Designing a minibinder against a ribonuclease P protein

A tryptophan, flanked by a lysine and an isoleucine, sits on a strand of our target, the protein component of ribonuclease P from Alphaproteobacteria.

Target sequence: MCSTLGDKNQSISSLKNRADFLRLNKSGKKWIAKNLIIQADEGTGEGRLRYGITVTKKTYKSAVKRNRIKRRLRALANDILKNKAIKNKDYVLIGRPSTLDAPYQTLEKDLIWCLKRMECHA

Starting 69-residue minibinder: SNYEEEYLLQELMYQVKLMKEEGESNEKIKKFIRNFKINPILRKAALKMFEEGMSPDEIYKKLKKEYFQ

Predicted complex (target, then binder):
């Protein structure tokens, strides 16, 4: 039980508010890769990295396919954003049709490339 | 080096291609090209060719041939 109180020092959390997603869509930096899109903007000043995931029905009408993309992008955020992205920024990962089945290593390379081009790579 | 500039040109035109696929407006694409950190001669030529309606793949091939061959 005591270790759970100390875990609030985790460096990554989720965007929850629709307003945050709208702000990133309107004013954030954007980079488009073959297998994903990323948006980034300055964070709230709390020192934490926050991220959100968007996969729309325009990408796939099937909820099963959209949920698979969301799972793959969550794994990618935990593997790459947590370890290689500048902190105290907000990010949104957006699925593209090819996010569904692209090799995971390719998703990693795409995201790292995007981070470097947006000057958000730590 | 010429290899570094050619790589930057490849990245620029690849991003423009993906922006077109996503339906980004020509004004957003032109702004992206104007702000891309690459040799200004290449940047101006790429912008002009884009404004003339050339596809990103054709712009890349033409500039590669003219400046790196």
């Amino acid at each position: 039980m005591c270790s759970t109180l100390g875990d609030k020092n985790q460096s990554i959390s989720s965007l929850k508010n629709r307003a945050d997603f709208l702000r990133l869509n309107k004013s954030g930096k954007k980079w488009i890769a073959k297998n994903l899109i990323i948006q980034a903007d300055e964070g709230t000043g709390e020192g934490r990295l926050r991220y959100g995931i968007t996969v729309t029905k325009k990408t796939y009408k099937s909820a099963v396919k959209r949920n698979r993309i969301k799972r793959r992008l969550r794994a990618l955020a935990n593997d790459i954003l947590k370890n290689k992205a500048i902190k105290n920024k907000d990010y949104v990962l957006i699925g593209r049709p090819s996010t569904l089945d692209a090799p995971y290593q390719t998703l990693e390379k795409d995201l790292i490339w995007c981070l470097k081009r947006m000057e958000c790579h730590a | 080096s010429n290899y570094e500039e050619e790589y930057l040109l490849q990245e620029l035109m690849y991003q423009v291609k993906l922006m077109k696929e996503e339906g980004e407006s020509n004004e957003k694409i032109k702004k992206f090209i104007r702000n891309f950190k690459i040799n200004p001669i290449l940047r101006k030529a790429a912008l002009k060719m884009f404004e003339e309606g050339m596809s990103p793949d054709e712009i890349y091939k033409k500039l590669k041939k003219e400046y790196f061959q």

All structures and shifts in binding described here are computed, and no measurement confirms them. Each step mutates the incumbent, the best design so far. Mutations always belong to the binder. The starting design has no reliably modelled placement on the target.

The first step introduces Y14M/Q15N/L18D/F32M, and computed binding goes down. Three mutations lie in helix 1, and F32M lies in helix 2. Neither design docks convincingly, so contacts cannot explain the loss. The starting design remains the incumbent.

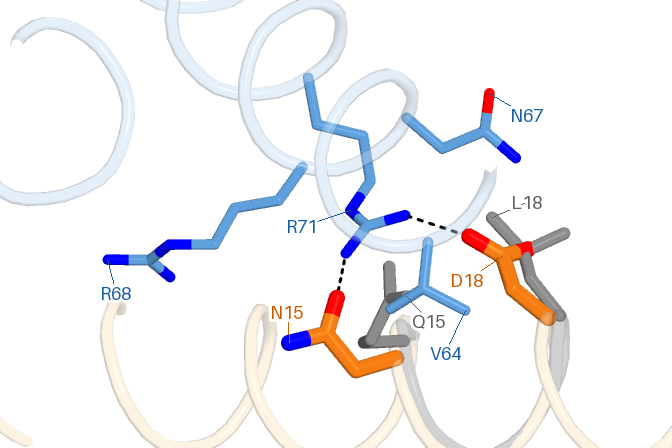
L18D and Q15N near target V64, N67, R68 and R71, with the old binder laid onto the new pose, old side chains gray, new ones orange and target residues blue. Throughout, dashed lines are the polar contacts of just the one model drawn; the text follows the consensus of the predictions, so the two can differ.

Y14M alone leaves predicted affinity about the same and is not kept. Docking is still uncertain, but the earlier loss presumably involves the other three mutations.

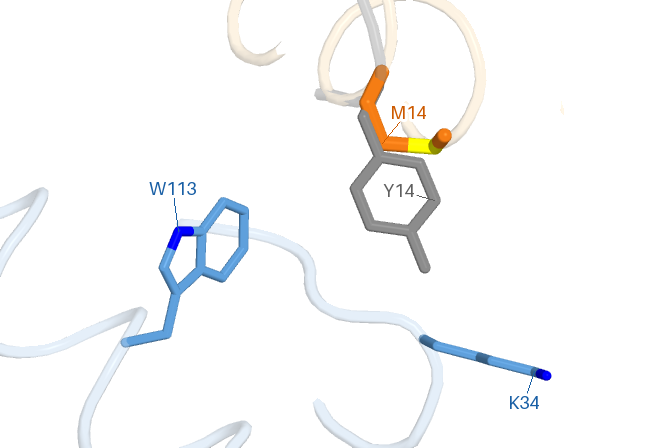
Y14M with target K34 and W113.

With E22V/F36I, the modelled interface improves, and this becomes the incumbent. A credible pose emerges in which V22, in helix 1, packs against target I32, while I36, in a loop, makes no lasting contact. Valine plausibly suits that hydrophobic neighbour better than a charged glutamate, though neither mutation is tested alone.

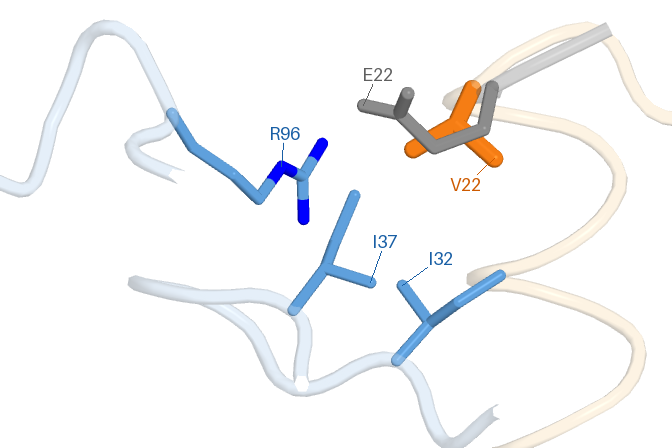
E22V with target I32, I37 and R96.

Q10K/M19H/K28Q/K31A is predicted to strengthen binding and is carried forward. In helix 2, binder K28 sits close to the like-charged target K30; its replacement, Q28, hydrogen-bonds to target N25. H19 retains methionine's packing on target I32 and also reaches K30. Binder A31 grazes target K26 and G28, and position 10 stays out of contact.

The pose also shifts. Binder E11 gains packing on target W31, N35 meets target G28, and binder K37 forms a salt bridge with target E119. Meanwhile, binder E11 and Y14 lose their contacts with target W113, and L18 leaves target A33. Relief of charge repulsion is a reasonable explanation for the gain, but the credit cannot be divided.

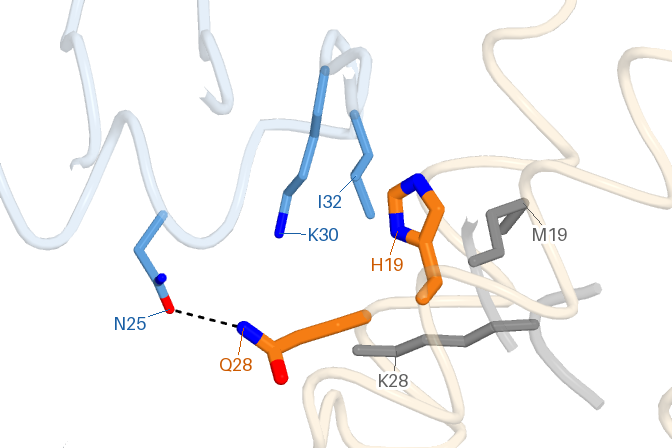
M19H and K28Q with target N25, K30 and I32.

Computed binding holds steady with E5Q, so the incumbent stays. Neither side chain at this helix 1 position has a stable target contact. Binder L12 loses its packing on target W31, apparently at little cost.

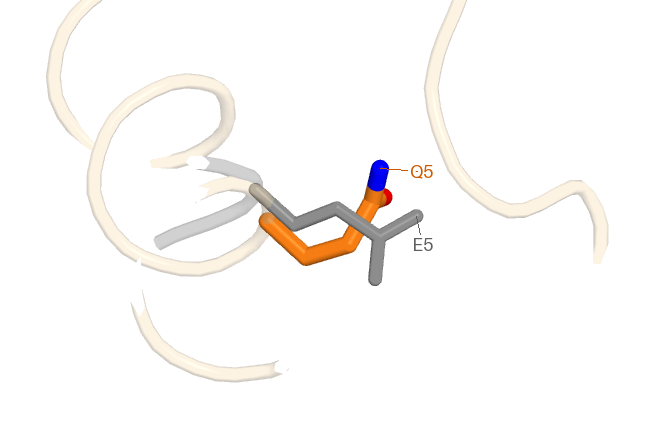
E5Q, with no target residue near enough to draw.

Predicted affinity falls sharply with E24A, which is discarded. The loop glutamate packs against target K30 and forms a salt bridge with it, whereas alanine only brushes it. Elsewhere, binder I36 gains contact with target W31 and N35 loses target G28. This single mutation suggests that the lysine needs an acidic partner.

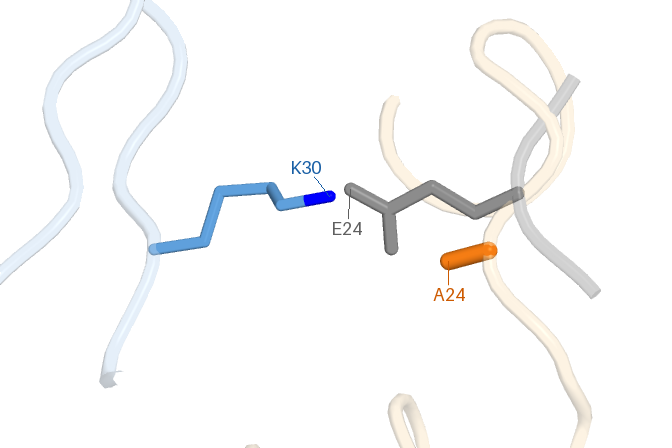
E24A with target K30.

E11Q/L12I/Q15N/Q28N underperforms badly in silico and is dropped. Q11 loses the salt bridge to target R117, and both it and I12 only skim target W31. N15 keeps glutamine's hydrogen bond to the backbone of target I32 but no longer packs against that residue, and N28 loses the bond to target N25. Asparagine is one methylene shorter than glutamine, so reach may be part of the problem.

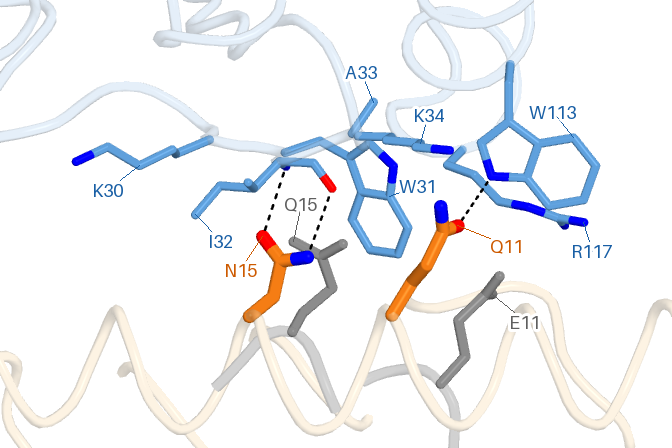
Q15N and E11Q with target K30, W31, I32, A33, K34, W113 and R117.

Next comes Q28L/A31T/F32V/N35D, all in helix 2, and the modelled interface deteriorates severely. The incumbent stands, and the variant has no dependable pose. Leucine cannot make Q28's side-chain hydrogen bond to target N25, and valine offers target W31 less surface than F32 does. Threonine adds bulk near target K26 and G28, while aspartate puts charge where N35 meets target G28 and K29. Any of these could contribute.

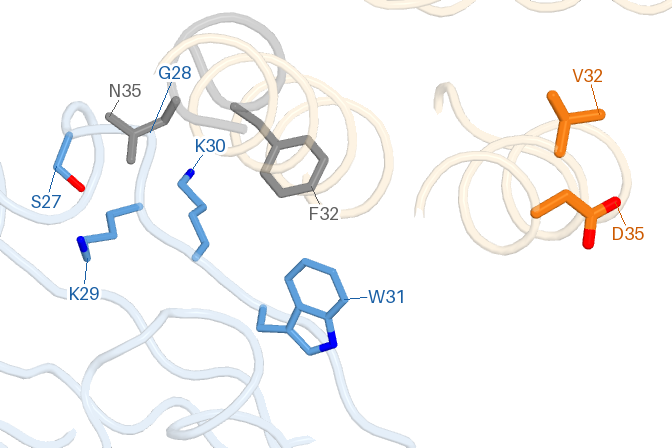
N35D and F32V with target S27, G28, K29, K30 and W31, the variant laid onto the earlier design's pose.

E11K/L18F/F32M/N35G is predicted to weaken binding greatly and is set aside. Docking is again uncertain. Lysine would place a positive charge beside target R117, where glutamate forms a salt bridge. The other mutations alter side chains that rest on target I32, W31, G28 and K29, so repulsion is only one candidate cause.

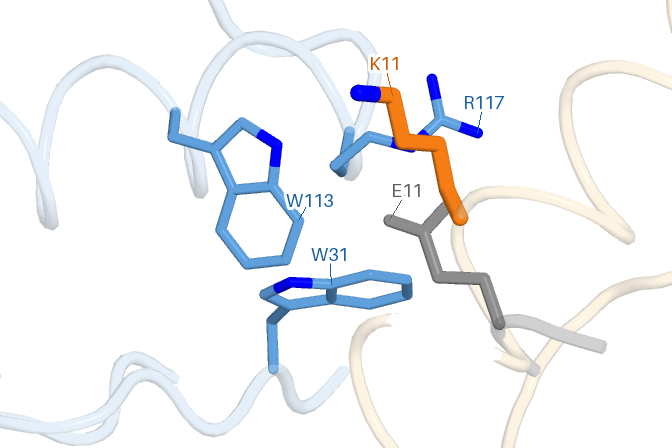
E11K with target W31, W113 and R117.

With E11L, predicted affinity rises, giving a new incumbent. Leucine gives up the salt bridge to target R117 but still packs against R117 and W31, and adds target W113. Binder H19 also gains a hydrogen bond to the backbone of target K30, and I36 settles against W31. Two tryptophans and an arginine's aliphatic stem apparently reward a hydrophobic side chain more than a charge pair.

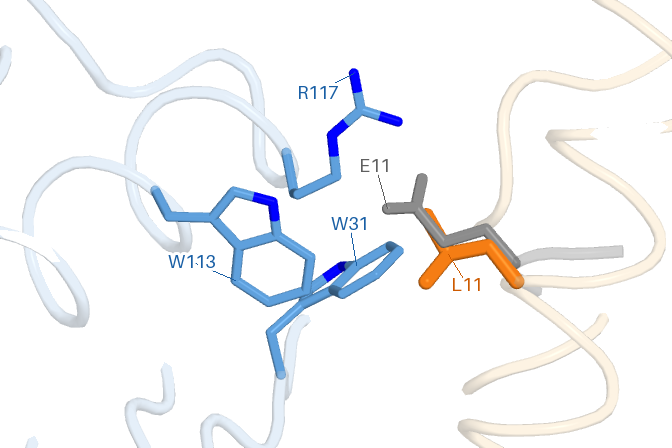
E11L with target W31, W113 and R117.

Computed binding goes down a long way with L8K/Q15L/E24L/F32P, which is not kept. No trustworthy pose remains, but chemistry suggests several causes. K8 would bring positive charge near target R117, L15 cannot offer a side-chain hydrogen bond to the target I32 backbone, and L24 cannot form a salt bridge with target K30. Proline removes the ring that packs on target W31 and may distort helix 2.

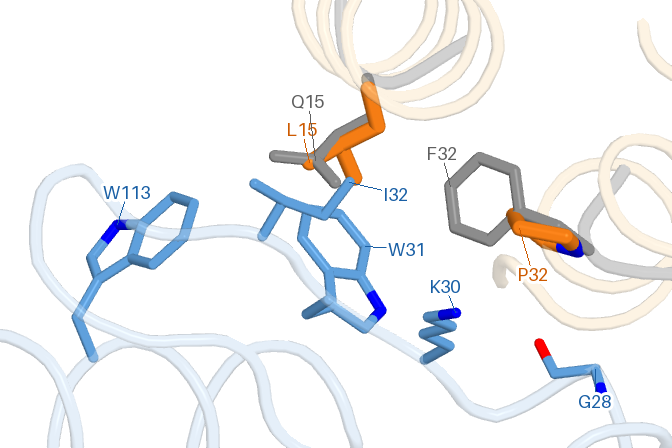
Q15L and F32P with target G28, K30, W31, I32 and W113, the variant laid onto the earlier design's pose.

L11E/H19L underperforms in silico, leaving the incumbent in place. E11 recovers the salt bridge to target R117 but loses W113. L19 still packs on target K30 and I32, without histidine's hydrogen bond to the K30 backbone. Binder E24 also loses its packing on K30, and I36 leaves target W31. This fits the earlier preference for leucine at position 11, although H19L may share the cost.

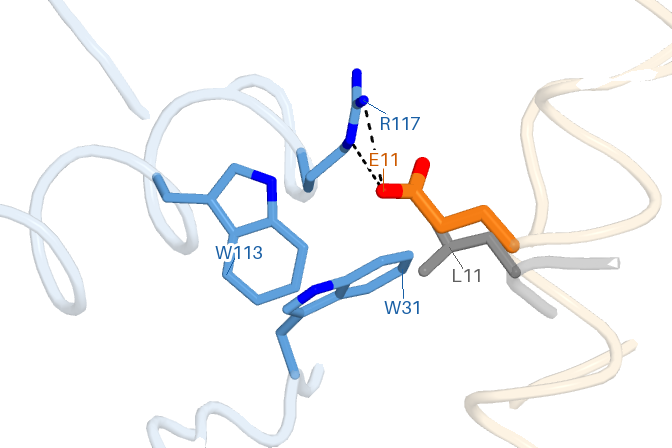
L11E with target W31, W113 and R117.

The modelled interface deteriorates markedly with A31S/N35I, and the pair is dropped. Binder A31 and N35 both lie near the target's G28 loop. A hydroxyl or a β-branched side chain may fit poorly there, but without a reliable pose for the variant this is conjecture.

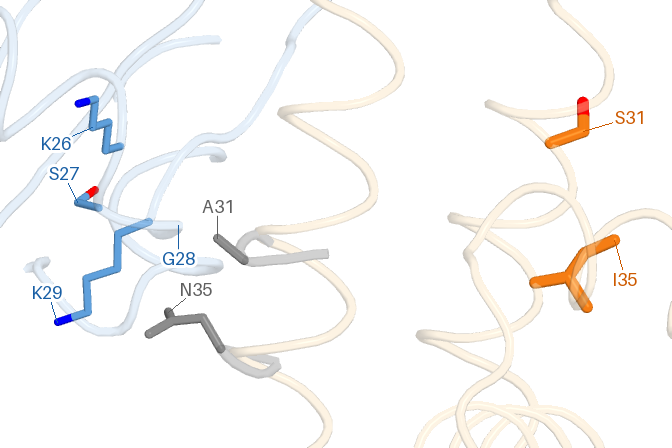
N35I and A31S with target K26, S27, G28 and K29, the variant laid onto the earlier design's pose.

For E24D, computed binding goes up, and the variant becomes the incumbent. Aspartate packs on target K30 and forms a salt bridge just as glutamate does, so the contacts do not explain the gain. A shorter, less flexible side chain may be easier to hold in place.

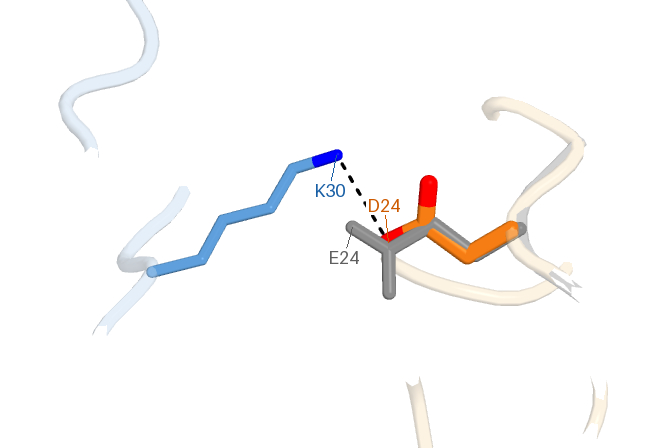
E24D with target K30.

Predicted affinity falls steeply with L11F/Q28R/F32E/I36V, so the incumbent is unchanged. The variant's placement is unclear. Binder L11, F32 and I36 all pack on target W31, and the mutations make them bulkier, charged and smaller, respectively. R28 also replaces target N25's hydrogen-bonding partner and restores a positive charge that could repel target K30.

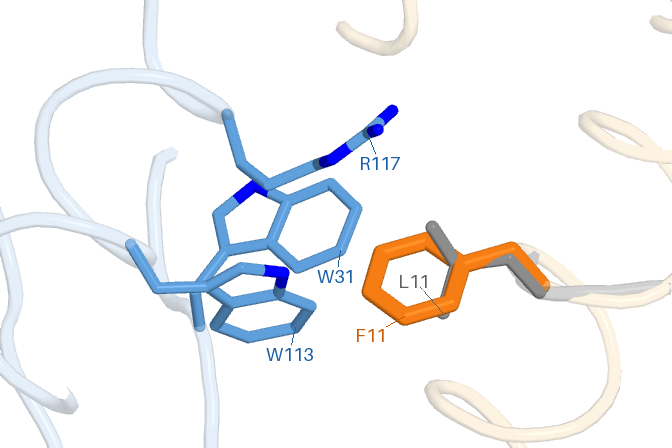
L11F with target W31, W113 and R117, the variant laid onto the earlier design's pose.

L11E/L18E/H19F/A31R is predicted to weaken binding substantially and is not adopted. New polar contacts do form: E11 bonds to target W113 and R117, E18 makes a salt bridge with target R96, and binder R31 hydrogen-bonds to the target K26 backbone. However, E11 leaves target W31, F19 lacks the bond to the target K30 backbone, Q28 loses target N25, and N35 loses target G28. The added charge pairs seem not to repay these losses.

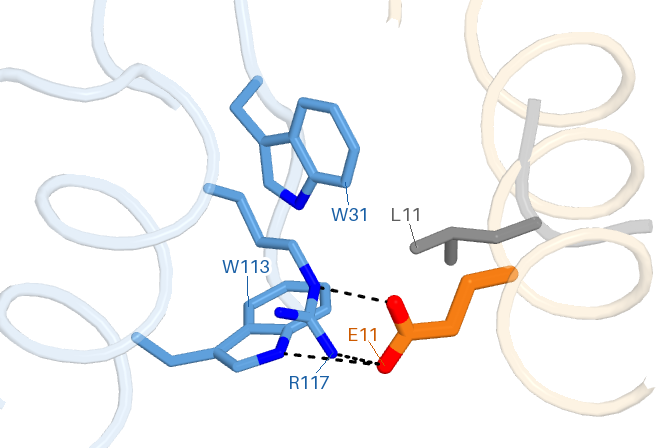
L11E with target W31, W113 and R117.

The best design overall carries Q10K/E11L/M19H/E22V/E24D/K28Q/K31A/F36I. It far outperforms the start in silico, and its interface is modelled with confidence.

Final sequence: SNYEEEYLLKLLMYQVKLHKEVGDSNEQIKAFIRNIKINPILRKAALKMFEEGMSPDEIYKKLKKEYFQ

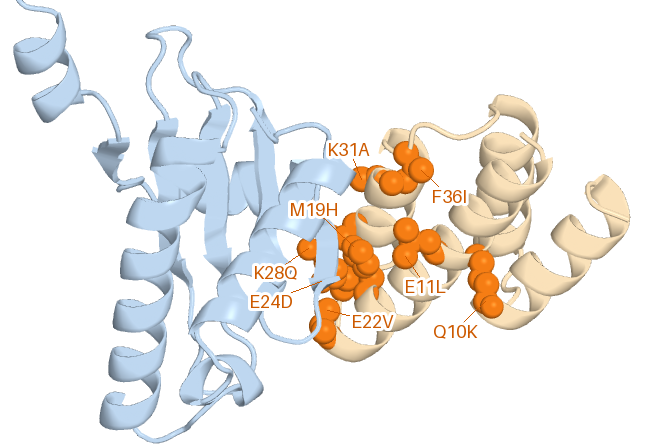
The whole final complex, with the target pale blue, the binder pale orange and side chains that differ from the start as orange spheres.

The predictions favor hydrophobic cover for target W31 and I32. Binder L11, F32 and I36 surround the tryptophan, with L11 also reaching target W113 and R117, while L18 and V22 cover the isoleucine. Polar side chains complete the interface: Q15 and H19 bond to the backbone of target I32 and K30, Q28 to target N25, and N35 to the backbone of target S27. Binder D24 pairs with target K30, and binder K37 with target E119.

Single mutations give the firmest support to leucine at position 11 and an acid, preferably aspartate, at 24. More tentatively, because the evidence comes from combined mutations, the predictions favor keeping binder position 31 small and avoiding positive charge near target K30 or R117, shorter amides at 15 and 28, loss of the aromatic ring at 32, and salt bridges gained at the expense of hydrophobic packing.